The target was the Macro domain of replicase polyprotein 1a from bovine coronavirus.

Target sequence: PNVCFVKGDIIKVSKRVKAEVVVNPANGHMAHGGGVAKAIAVAAGQQFVKETTDMVKSKGVCATGDCYVSTGGKLCKTVLNVVGPDARTQGKQSYALLERVYKHLNKYDCVVTTLISAGIFSVPSDVSLTYLLGTAKKQVVLVSNNQEDFDLISKCQITAV

Starting minibinder sequence: MPRFIFYVPELPSEDEALREVEGMLSPYLRNMELSLERIKDGYRVNVIGINKKGREVPVEIEILKD

The two are predicted to dock like this:
């Protein structure tokens, strides 16, 4: 993929670049209770929260690896609400579902995302990045606030050549 | 080409920006050649250096005012 790493806050970055598509690291219930998912829900607003809640009511709990596509309210045009593996409750064999997760991004020319499952879901960042780099095919704006992620992507992108 | 963007509350001077970029990339690249151009909200620093496998790698870094 064509990856641009941005050190910053995903909400501020999404607004600055006028993102069309933002990836939400959701849980299957679309609860948006913490981390990046909460920040997206706050920025997108109440209509986004209701829309995603109604999708669960009508289509059921979103399985790990799957995606519910919604509008983005006040934040952006489209949100990809993806459910990545949760290391706190699932075994390491579930990490391979990150391939399915990152495949959803390939329907869009450019997406803004964090490293899926690397936050609260506690999947190691290097694992999530490996699946992102091995799976995504188009433009990815990868946002993170921490130096360790910069070091990781630098190592992967610069030393791999 | 690896590409990175950093948002900062205040832009450093051009010389400070070059030193910061060199410092950030020095663990990964040796023999770096850096060039800086001023852009709308900050700087674009183009870097060419040699990675640990002996390969020449171009890197682009933008430093933009928050």
């Amino acid at each position: 993929p064509n990856v641009c790493f941005v050190k910053g806050d995903i909400i501020k970055v999404s607004k600055r670049v006028k993102a069309e598509v933002v990836v939400n690291p959701a849980n299957g219930h679309m609860a948006h209770g913490g981390g990046v998912a909460k920040a997206i829900a706050v920025a997108a607003g109440q209509q986004f929260v209701k829309e995603t809640t109604d999708m669960v009511k009508s289509k059921g709990v979103c399985a790990t690896g799957d995606c519910y596509v919604s509008t983005g309210g006040k934040l952006c045009k489209t949100v990809l609400n993806v459910v990545g593996p949760d290391a706190r409750t699932q075994g390491k064999q579930s990490y391979a579902l990150l391939e399915r997760v990152y495949k959803h991004l390939n329907k869009y020319d450019c997406v803004v995302t964090t490293l899926i499952s690397a936050g609260i879901f506690s999947v190691p960042s290097d694992v999530s990045l490996t699946y992102l780099l091995g799976t995504a095919k188009k433009q990815v704006v990868l946002v993170s606030n921490n130096q360790e992620d910069f070091d990781l992507i630098s190592k992967c992108q610069i030393t791999a050549v | 080409m690896p590409r990175f963007i950093f948002y900062v509350p205040e832009l450093p001077s051009e010389d400070e920006a070059l030193r910061e970029v060199e410092g950030m990339l020095s663990p990964y690249l040796r023999n770096m050649e850096l060039s800086l151009e001023r852009i709308k909200d900050g700087y674009r620093v183009n870097v060419i250096g040699i990675n640990k496998k002996g390969r020449e790698v171009p890197v682009e870094i933008e430093i933009l005012k928050d």

All structures and binding outcomes described here were computed, and none was tested by experiment.

## Mutant 1: Asp66 to Thr

The starting design served as the first reference. Its last residue, Asp66, which formed a salt bridge with target Arg16, was changed to Thr. Predicted affinity stayed about the same, and the reference was kept. Thr66 only grazed Arg16, but binder Asp41 now paired with that arginine, which may have made up for the loss.

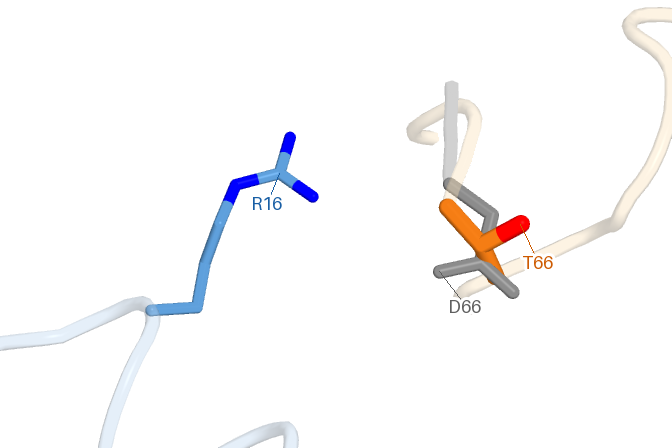
Asp66 to Thr beside target Arg16, with the old side chain in gray, the new one in orange and the target in blue. In every panel, a dashed line is a polar contact in that particular model; some don't hold up in repeat predictions, and the text doesn't count them.

## Mutant 2: Asn51 to Tyr

Asn51, on the binder's third strand, hydrogen bonded to the backbone of target Ile158 and Val161. Changing it to Tyr was predicted to be harmful, so Asn stayed. The ring rested against target Thr159 without making those bonds, and binder Lys53 lost its own bond to the Thr159 backbone. A small amide probably suited this stretch of exposed backbone better than an aromatic ring.

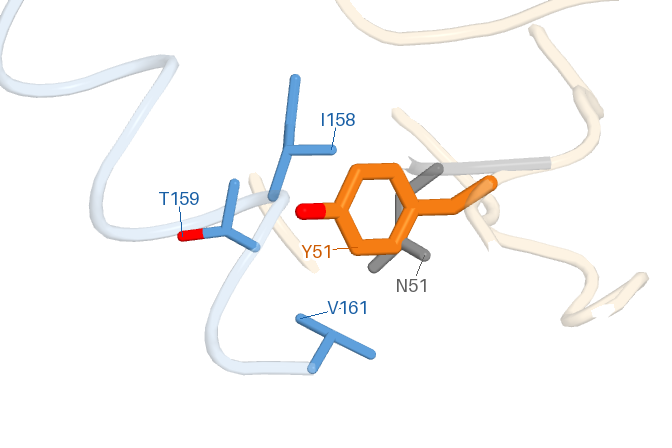
Asn51 to Tyr, with target Ile158, Thr159 and Val161.

## Mutant 3: Phe4 to Met

Met replaced Phe4, a residue of the binder's first strand that lay against target Phe5, Phe150, Ile153 and Ser154. The change was predicted to be harmless but was not adopted. Met4 reached only Phe150 and Ser154, suggesting that a flexible nonpolar chain could cover enough of this patch.

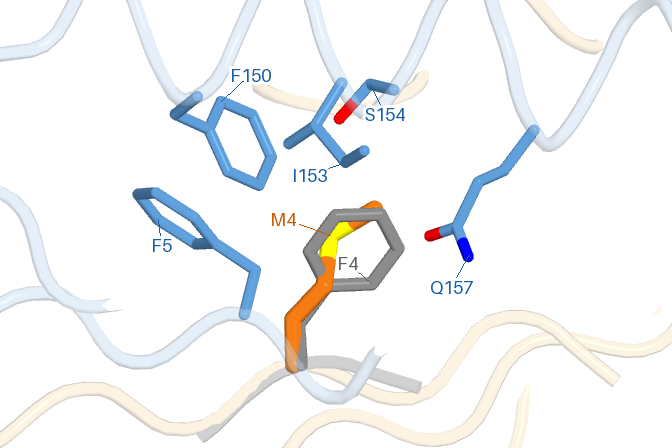
Phe4 to Met among target Phe5, Phe150, Ile153, Ser154 and Gln157.

## Mutant 4: Arg3 to Ile

On the same strand, binder Arg3 touched target Cys4 and made a backbone hydrogen bond with target Phe5. With Ile in its place, predicted affinity hardly moved, and the reference stood. Ile3 preserved both interactions, as might be expected where strands pair through their main chains.

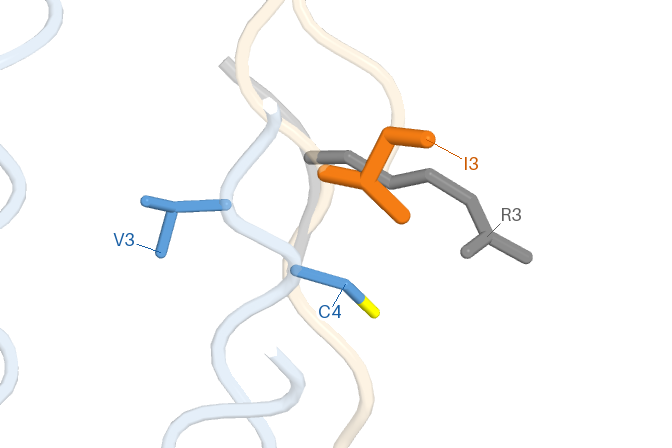
Arg3 to Ile next to target Val3 and Cys4.

## Mutant 5: Asn51 to Trp

Binder Asn51, the hydrogen bonding partner of the target backbone at Ile158 and Val161, was changed to Trp. Predicted affinity decreased sharply, and the mutant was discarded. Like Tyr, Trp leaned on target Thr159, while the bonds from both Asn51 and binder Lys53 disappeared. The larger ring was probably still harder to accommodate at this polar site.

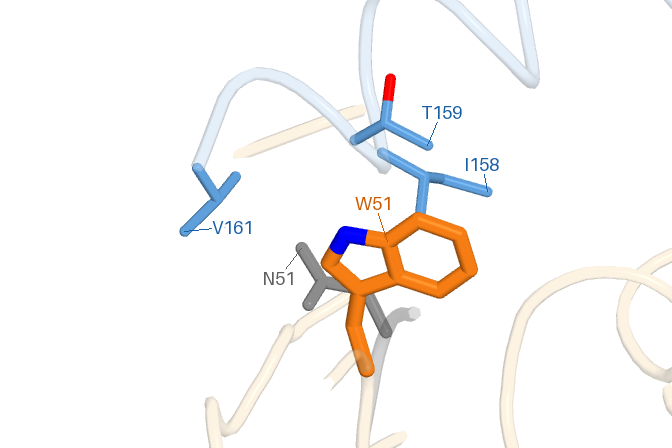
Asn51 to Trp, with target Ile158, Thr159 and Val161.

## Mutant 6: Tyr28 to Phe

Tyr28, in a binder loop, hydrogen bonded to the backbone of target Asp151 and contacted target Ser154, Lys155 and Ile158. Removing its hydroxyl by a change to Phe was predicted to be harmless, leaving the reference as it was. Phe28 touched the same residues without the hydrogen bond, which had apparently contributed little.

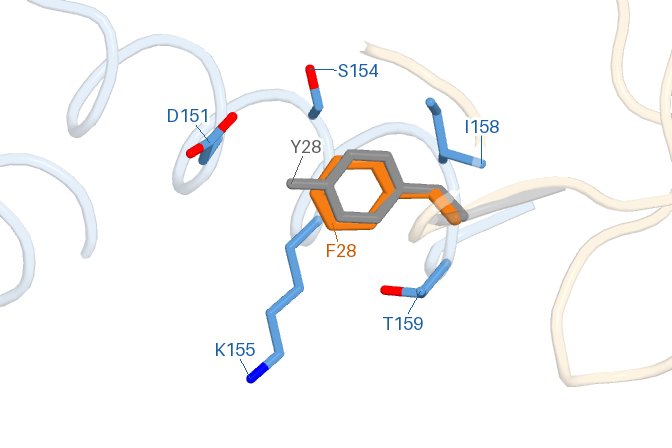
Tyr28 to Phe near target Asp151, Ser154, Lys155, Ile158 and Thr159.

## Mutant 7: Arg3 to Lys

Lys was substituted for binder Arg3, which sat against target Cys4 and paired with the backbone of target Phe5. Predicted affinity was essentially unchanged, and Arg was retained. Lys3 made the same contacts, as Ile had, so the identity of this side chain seemed to matter little.

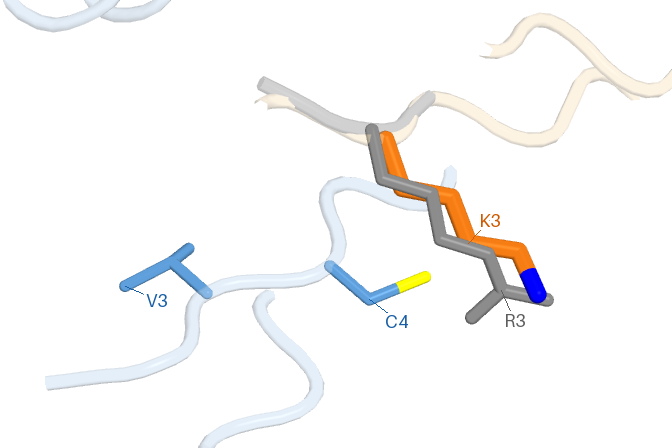
Arg3 to Lys next to target Val3 and Cys4.

## Mutant 8: Lys53 to His

The binder loop residue Lys53, hydrogen bonded to the backbone of target Thr159, became His. This was predicted to be harmless and was not carried forward. His53 maintained the bond, which may explain the tolerance, and neighboring binder Lys52 came into contact with Thr159 to no evident advantage.

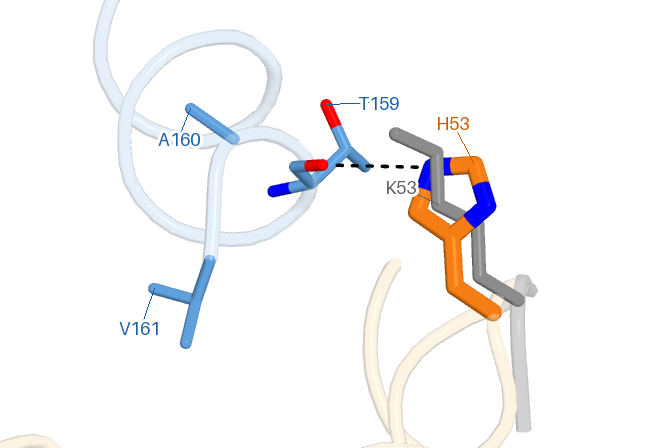
Lys53 to His alongside target Thr159, Ala160 and Val161.

## Mutant 9: Lys53 to Trp

Binder Lys53, with its bond to the target Thr159 backbone, was next changed to Trp. Predicted affinity held steady, and the reference remained. Trp53 also bonded to Thr159. Lys, His and Trp differ greatly in shape but can all donate a hydrogen bond, which may have been all this position needed.

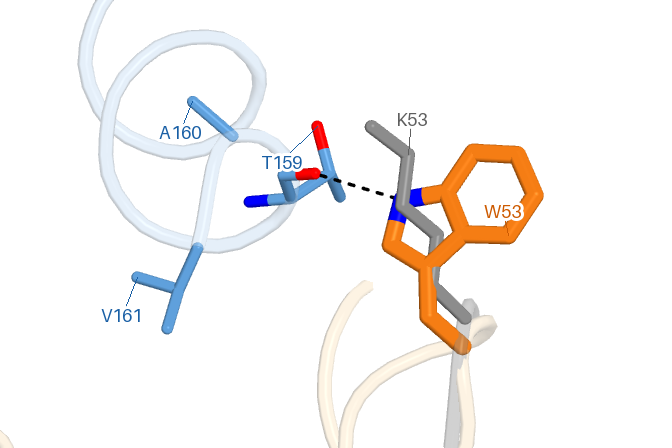
Lys53 to Trp alongside target Thr159, Ala160 and Val161.

## Mutant 10: Arg55 to Ile

Arg55, on the binder's fourth strand, rested against target Val161. A change to Ile made no appreciable difference to predicted affinity and was set aside. Ile55 still met Val161, suggesting that the contact relied on the hydrocarbon part of the arginine more than on its charge.

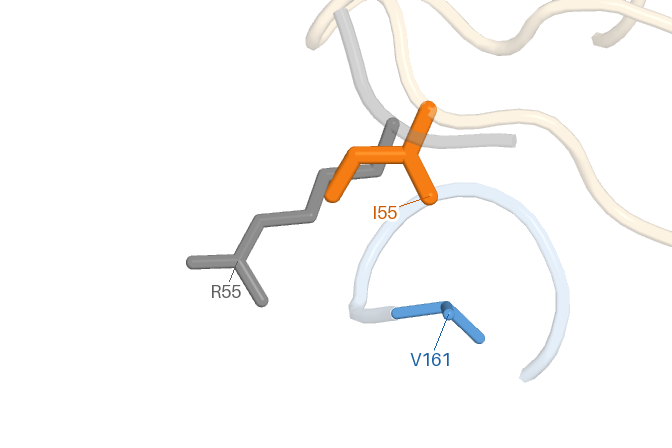
Arg55 to Ile beside target Val161.

## Mutant 11: Tyr7 to Lys

Tyr7, on the binder's first strand, nestled against target Val6, Val13 and Arg16. Its replacement by Lys was predicted to be very harmful and was rejected. The binder could no longer be placed reliably on the target, so no new contacts could be assigned. Plausibly, a positive charge was ill suited to a site lined by valines and an arginine.

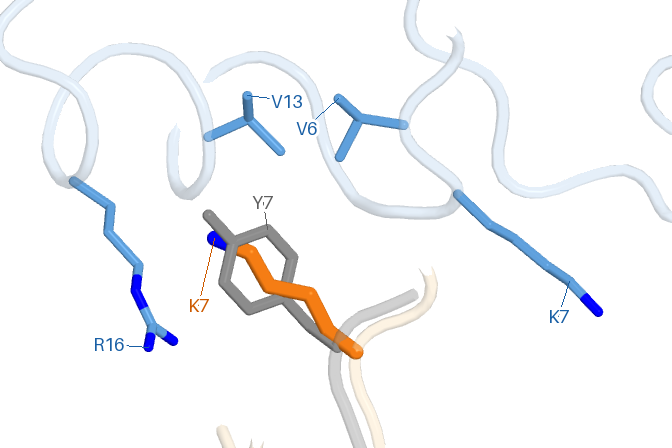
Tyr7 to Lys, with target Val6, Lys7, Val13 and Arg16.

## Mutant 12: Tyr28 to Asp

Asp replaced binder Tyr28, which bonded to the backbone of target Asp151 and lay along target Ser154, Lys155 and Ile158. Predicted affinity increased, and this mutant became the reference. Asp28 touched only Lys155 and Ile158, while elsewhere binder Asp66 gained a salt bridge with target Lys12. That bridge had also appeared with Phe28, without benefit. A likelier explanation was the negative charge now lying near Lys155, although no salt bridge was seen there.

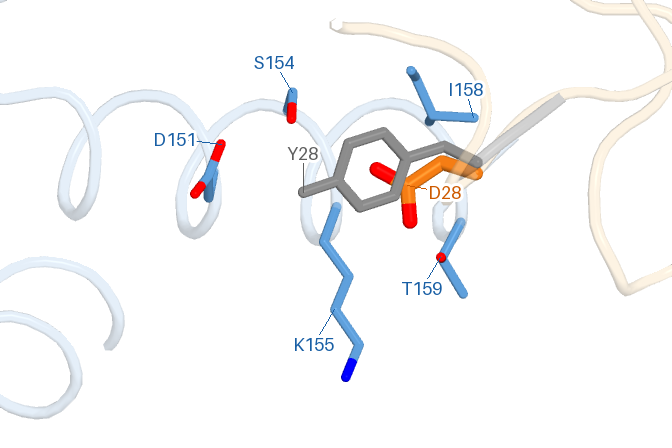
Tyr28 to Asp near target Asp151, Ser154, Lys155, Ile158 and Thr159.

## Mutant 13: Asn51 to Asp

In the new reference, binder Asn51 hydrogen bonded to the backbone of target Ile158. Changing it to Asp caused a large decrease in predicted affinity, so Asn was kept. Asp51 had no lasting contact with the target, and binder Lys53 and Val57 let go of target Thr159 and Val161, respectively. Asp matches Asn in size but cannot donate a hydrogen bond from its side chain. Together with the Tyr and Trp mutants, this pointed to a need for a compact donor.

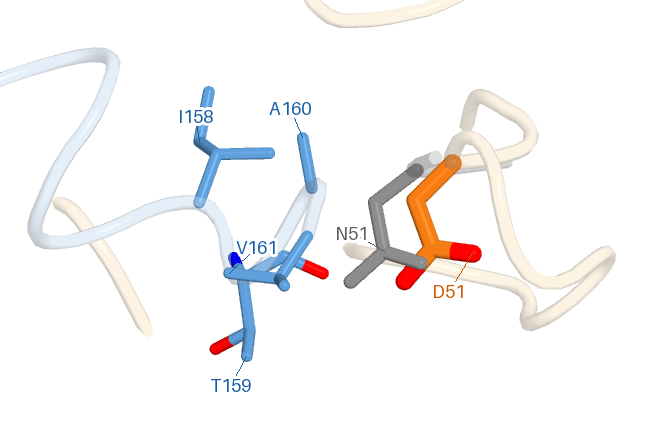
Asn51 to Asp, with target Ile158, Thr159, Ala160 and Val161.

## Mutant 14: Asp66 to Pro

Binder Asp66, by now forming salt bridges with target Lys12 and Arg16, was changed to Pro. Predicted affinity decreased, and the change was dropped. Pro66 merely brushed Arg16, although binder Asp41 and Lys65 picked up bonds to it. Since Thr had been tolerated earlier, lost charge was probably not the whole cause, and the rigid backbone of proline may have contributed.

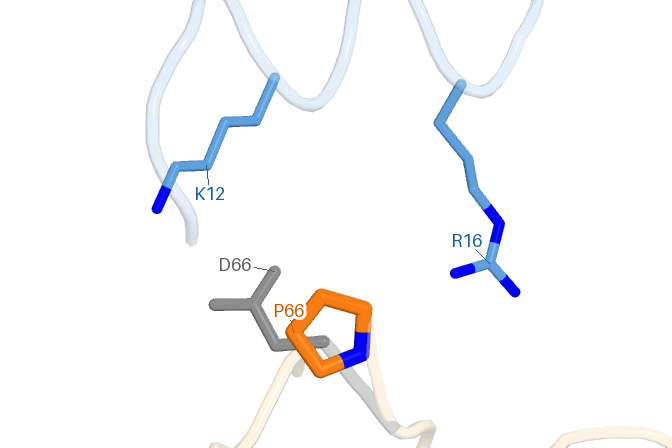
Asp66 to Pro near target Lys12 and Arg16.

## Mutant 15: Met24 to Asp

Met24, in the binder's helix, touched target Phe150. A change to Asp was predicted to be helpful, and it joined Asp28 in the reference. Asp24 stayed against Phe150 and added a hydrogen bond to target Gln147, a likely source of the gain. Contacts also shifted farther away: binder Asp41 and Lys65 engaged target Arg16, while binder Arg3 parted from the target strand and Asp66 from target Lys12.

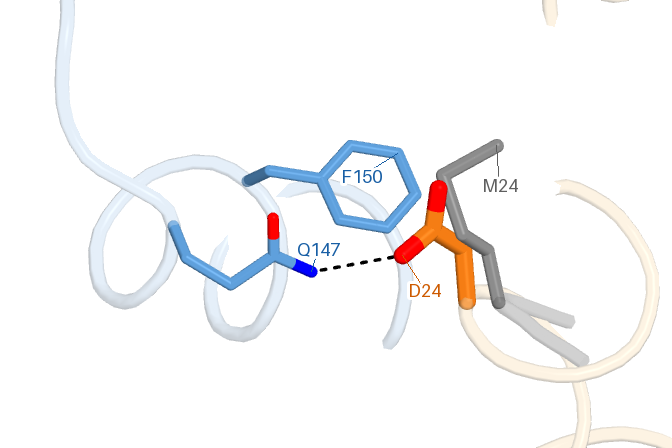
Met24 to Asp beside target Gln147 and Phe150.

## Mutant 16: Tyr7 to Leu

Leu took the place of binder Tyr7, which contacted target Val6, Val13 and Arg16 and now also paired with the backbone of target Lys7. The change was predicted to be harmless, and the reference kept Tyr. Leu7 reproduced all these interactions. Set against the Lys mutant, this suggested that the site needed hydrophobic bulk but not necessarily a ring.

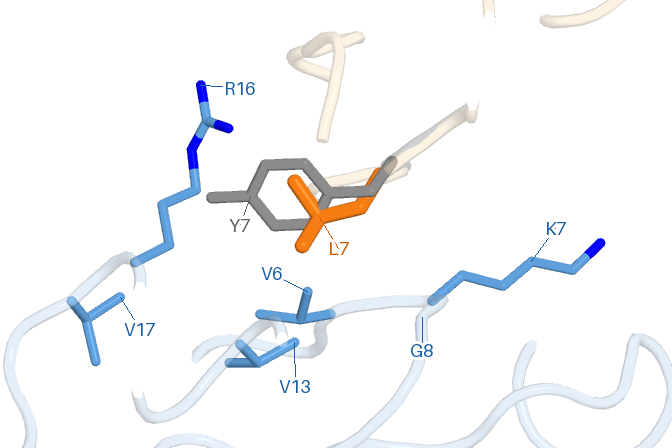
Tyr7 to Leu among target Val6, Lys7, Gly8, Val13, Arg16 and Val17.

## Mutant 17: Ile61 to Met

Ile61, on the binder's fourth strand, made no persistent contact with the target. When it was changed to Met, predicted affinity increased, and the mutant took over as the reference. Met61 reached target Phe150, already bordered by binder Phe4, Phe6 and Asp24. Its longer, unbranched chain probably closed a gap that Ile could not span.

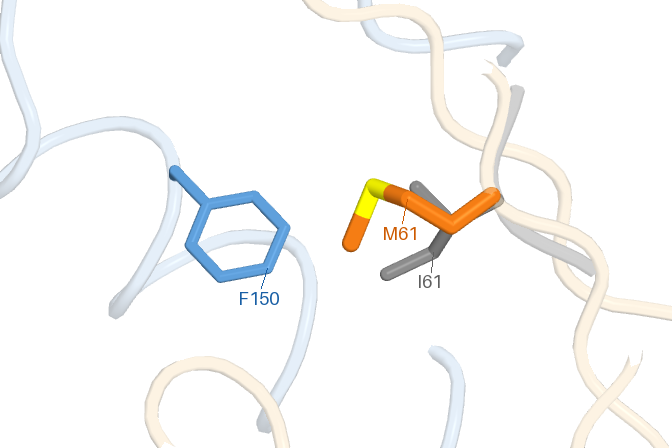
Ile61 to Met beside target Phe150.

## Mutant 18: Lys40 to Glu

Lys40, in a binder loop with no regular target partner, was changed to Glu. The charge reversal left predicted affinity much the same and was not retained. Glu40 likewise stayed clear of the target, which probably explained the indifference, although adjacent binder Asp41 formed a salt bridge with target Arg16.

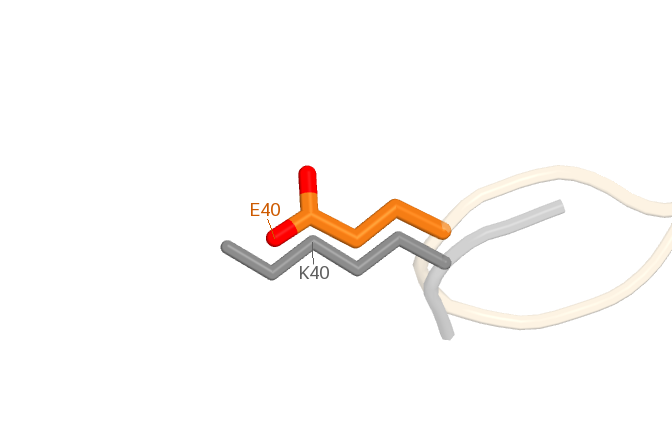
Lys40 to Glu, with no target residue near enough to be drawn.

## Mutant 19: Asp66 to His

Binder Asp66, which in this reference hydrogen bonded through its backbone to target Arg16, was changed to His. This was predicted to be strongly harmful, and Asp stayed. His66 made only glancing contact with target Lys12 and Arg16, and binder Val57 lost touch with target Ile158. A bulky ring may have fitted poorly beside these basic residues, but the contacts did not account for so large a decrease.

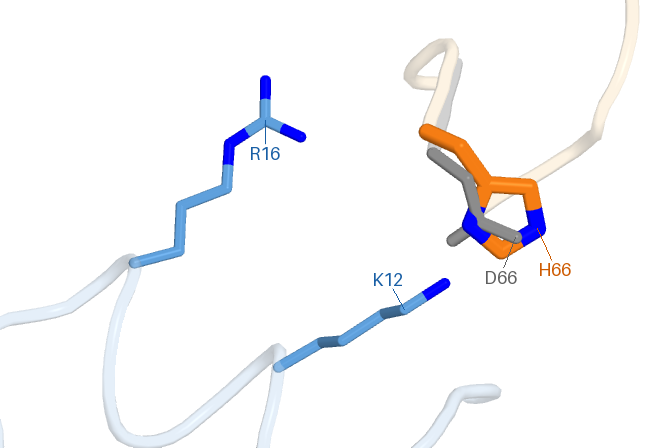
Asp66 to His near target Lys12 and Arg16.

## The final design and the target's preferences

The best design was mutant 17, which combined Tyr28 to Asp, Met24 to Asp and Ile61 to Met. Its interface was modelled with confidence, and its predicted binding was far better than that of the start.

Final sequence: MPRFIFYVPELPSEDEALREVEGDLSPDLRNMELSLERIKDGYRVNVIGINKKGREVPVEMEILKD

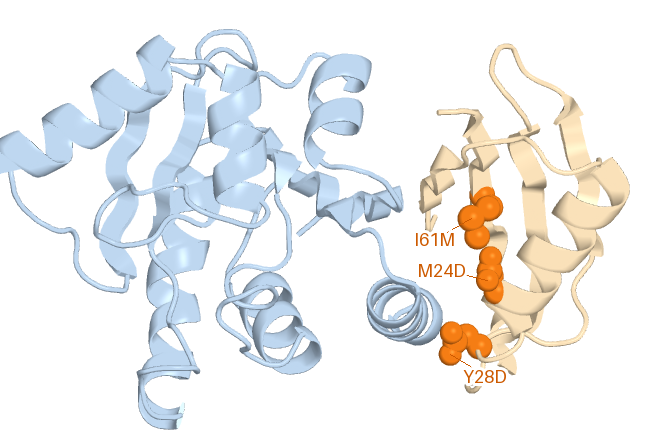
The final complex, with the target in pale blue, the binder in pale orange and the side chains that differ from the start as orange spheres.

The predictions favored a binder whose first strand paired, through Ile5 and Tyr7, with the target backbone at Phe5 and Lys7. That strand carried hydrophobic side chains: Phe or Met at binder position 4, and Tyr or Leu at position 7. Around target Phe150, they favored the reach of Met at binder position 61, with Asp at positions 24 and 28 facing target Gln147 and Lys155. Near the target's C terminus, binder Leu29, Val57 and Val59 covered Ile158, while Asn51 supplied a compact hydrogen bond donor to its backbone.

Binder positions 3, 40, 53 and 55 tolerated the changes tried. The predictions argued against Lys at position 7, an aromatic ring or Asp at position 51, and Pro or His at position 66, where a small polar residue appeared to suit the neighborhood of target Arg16.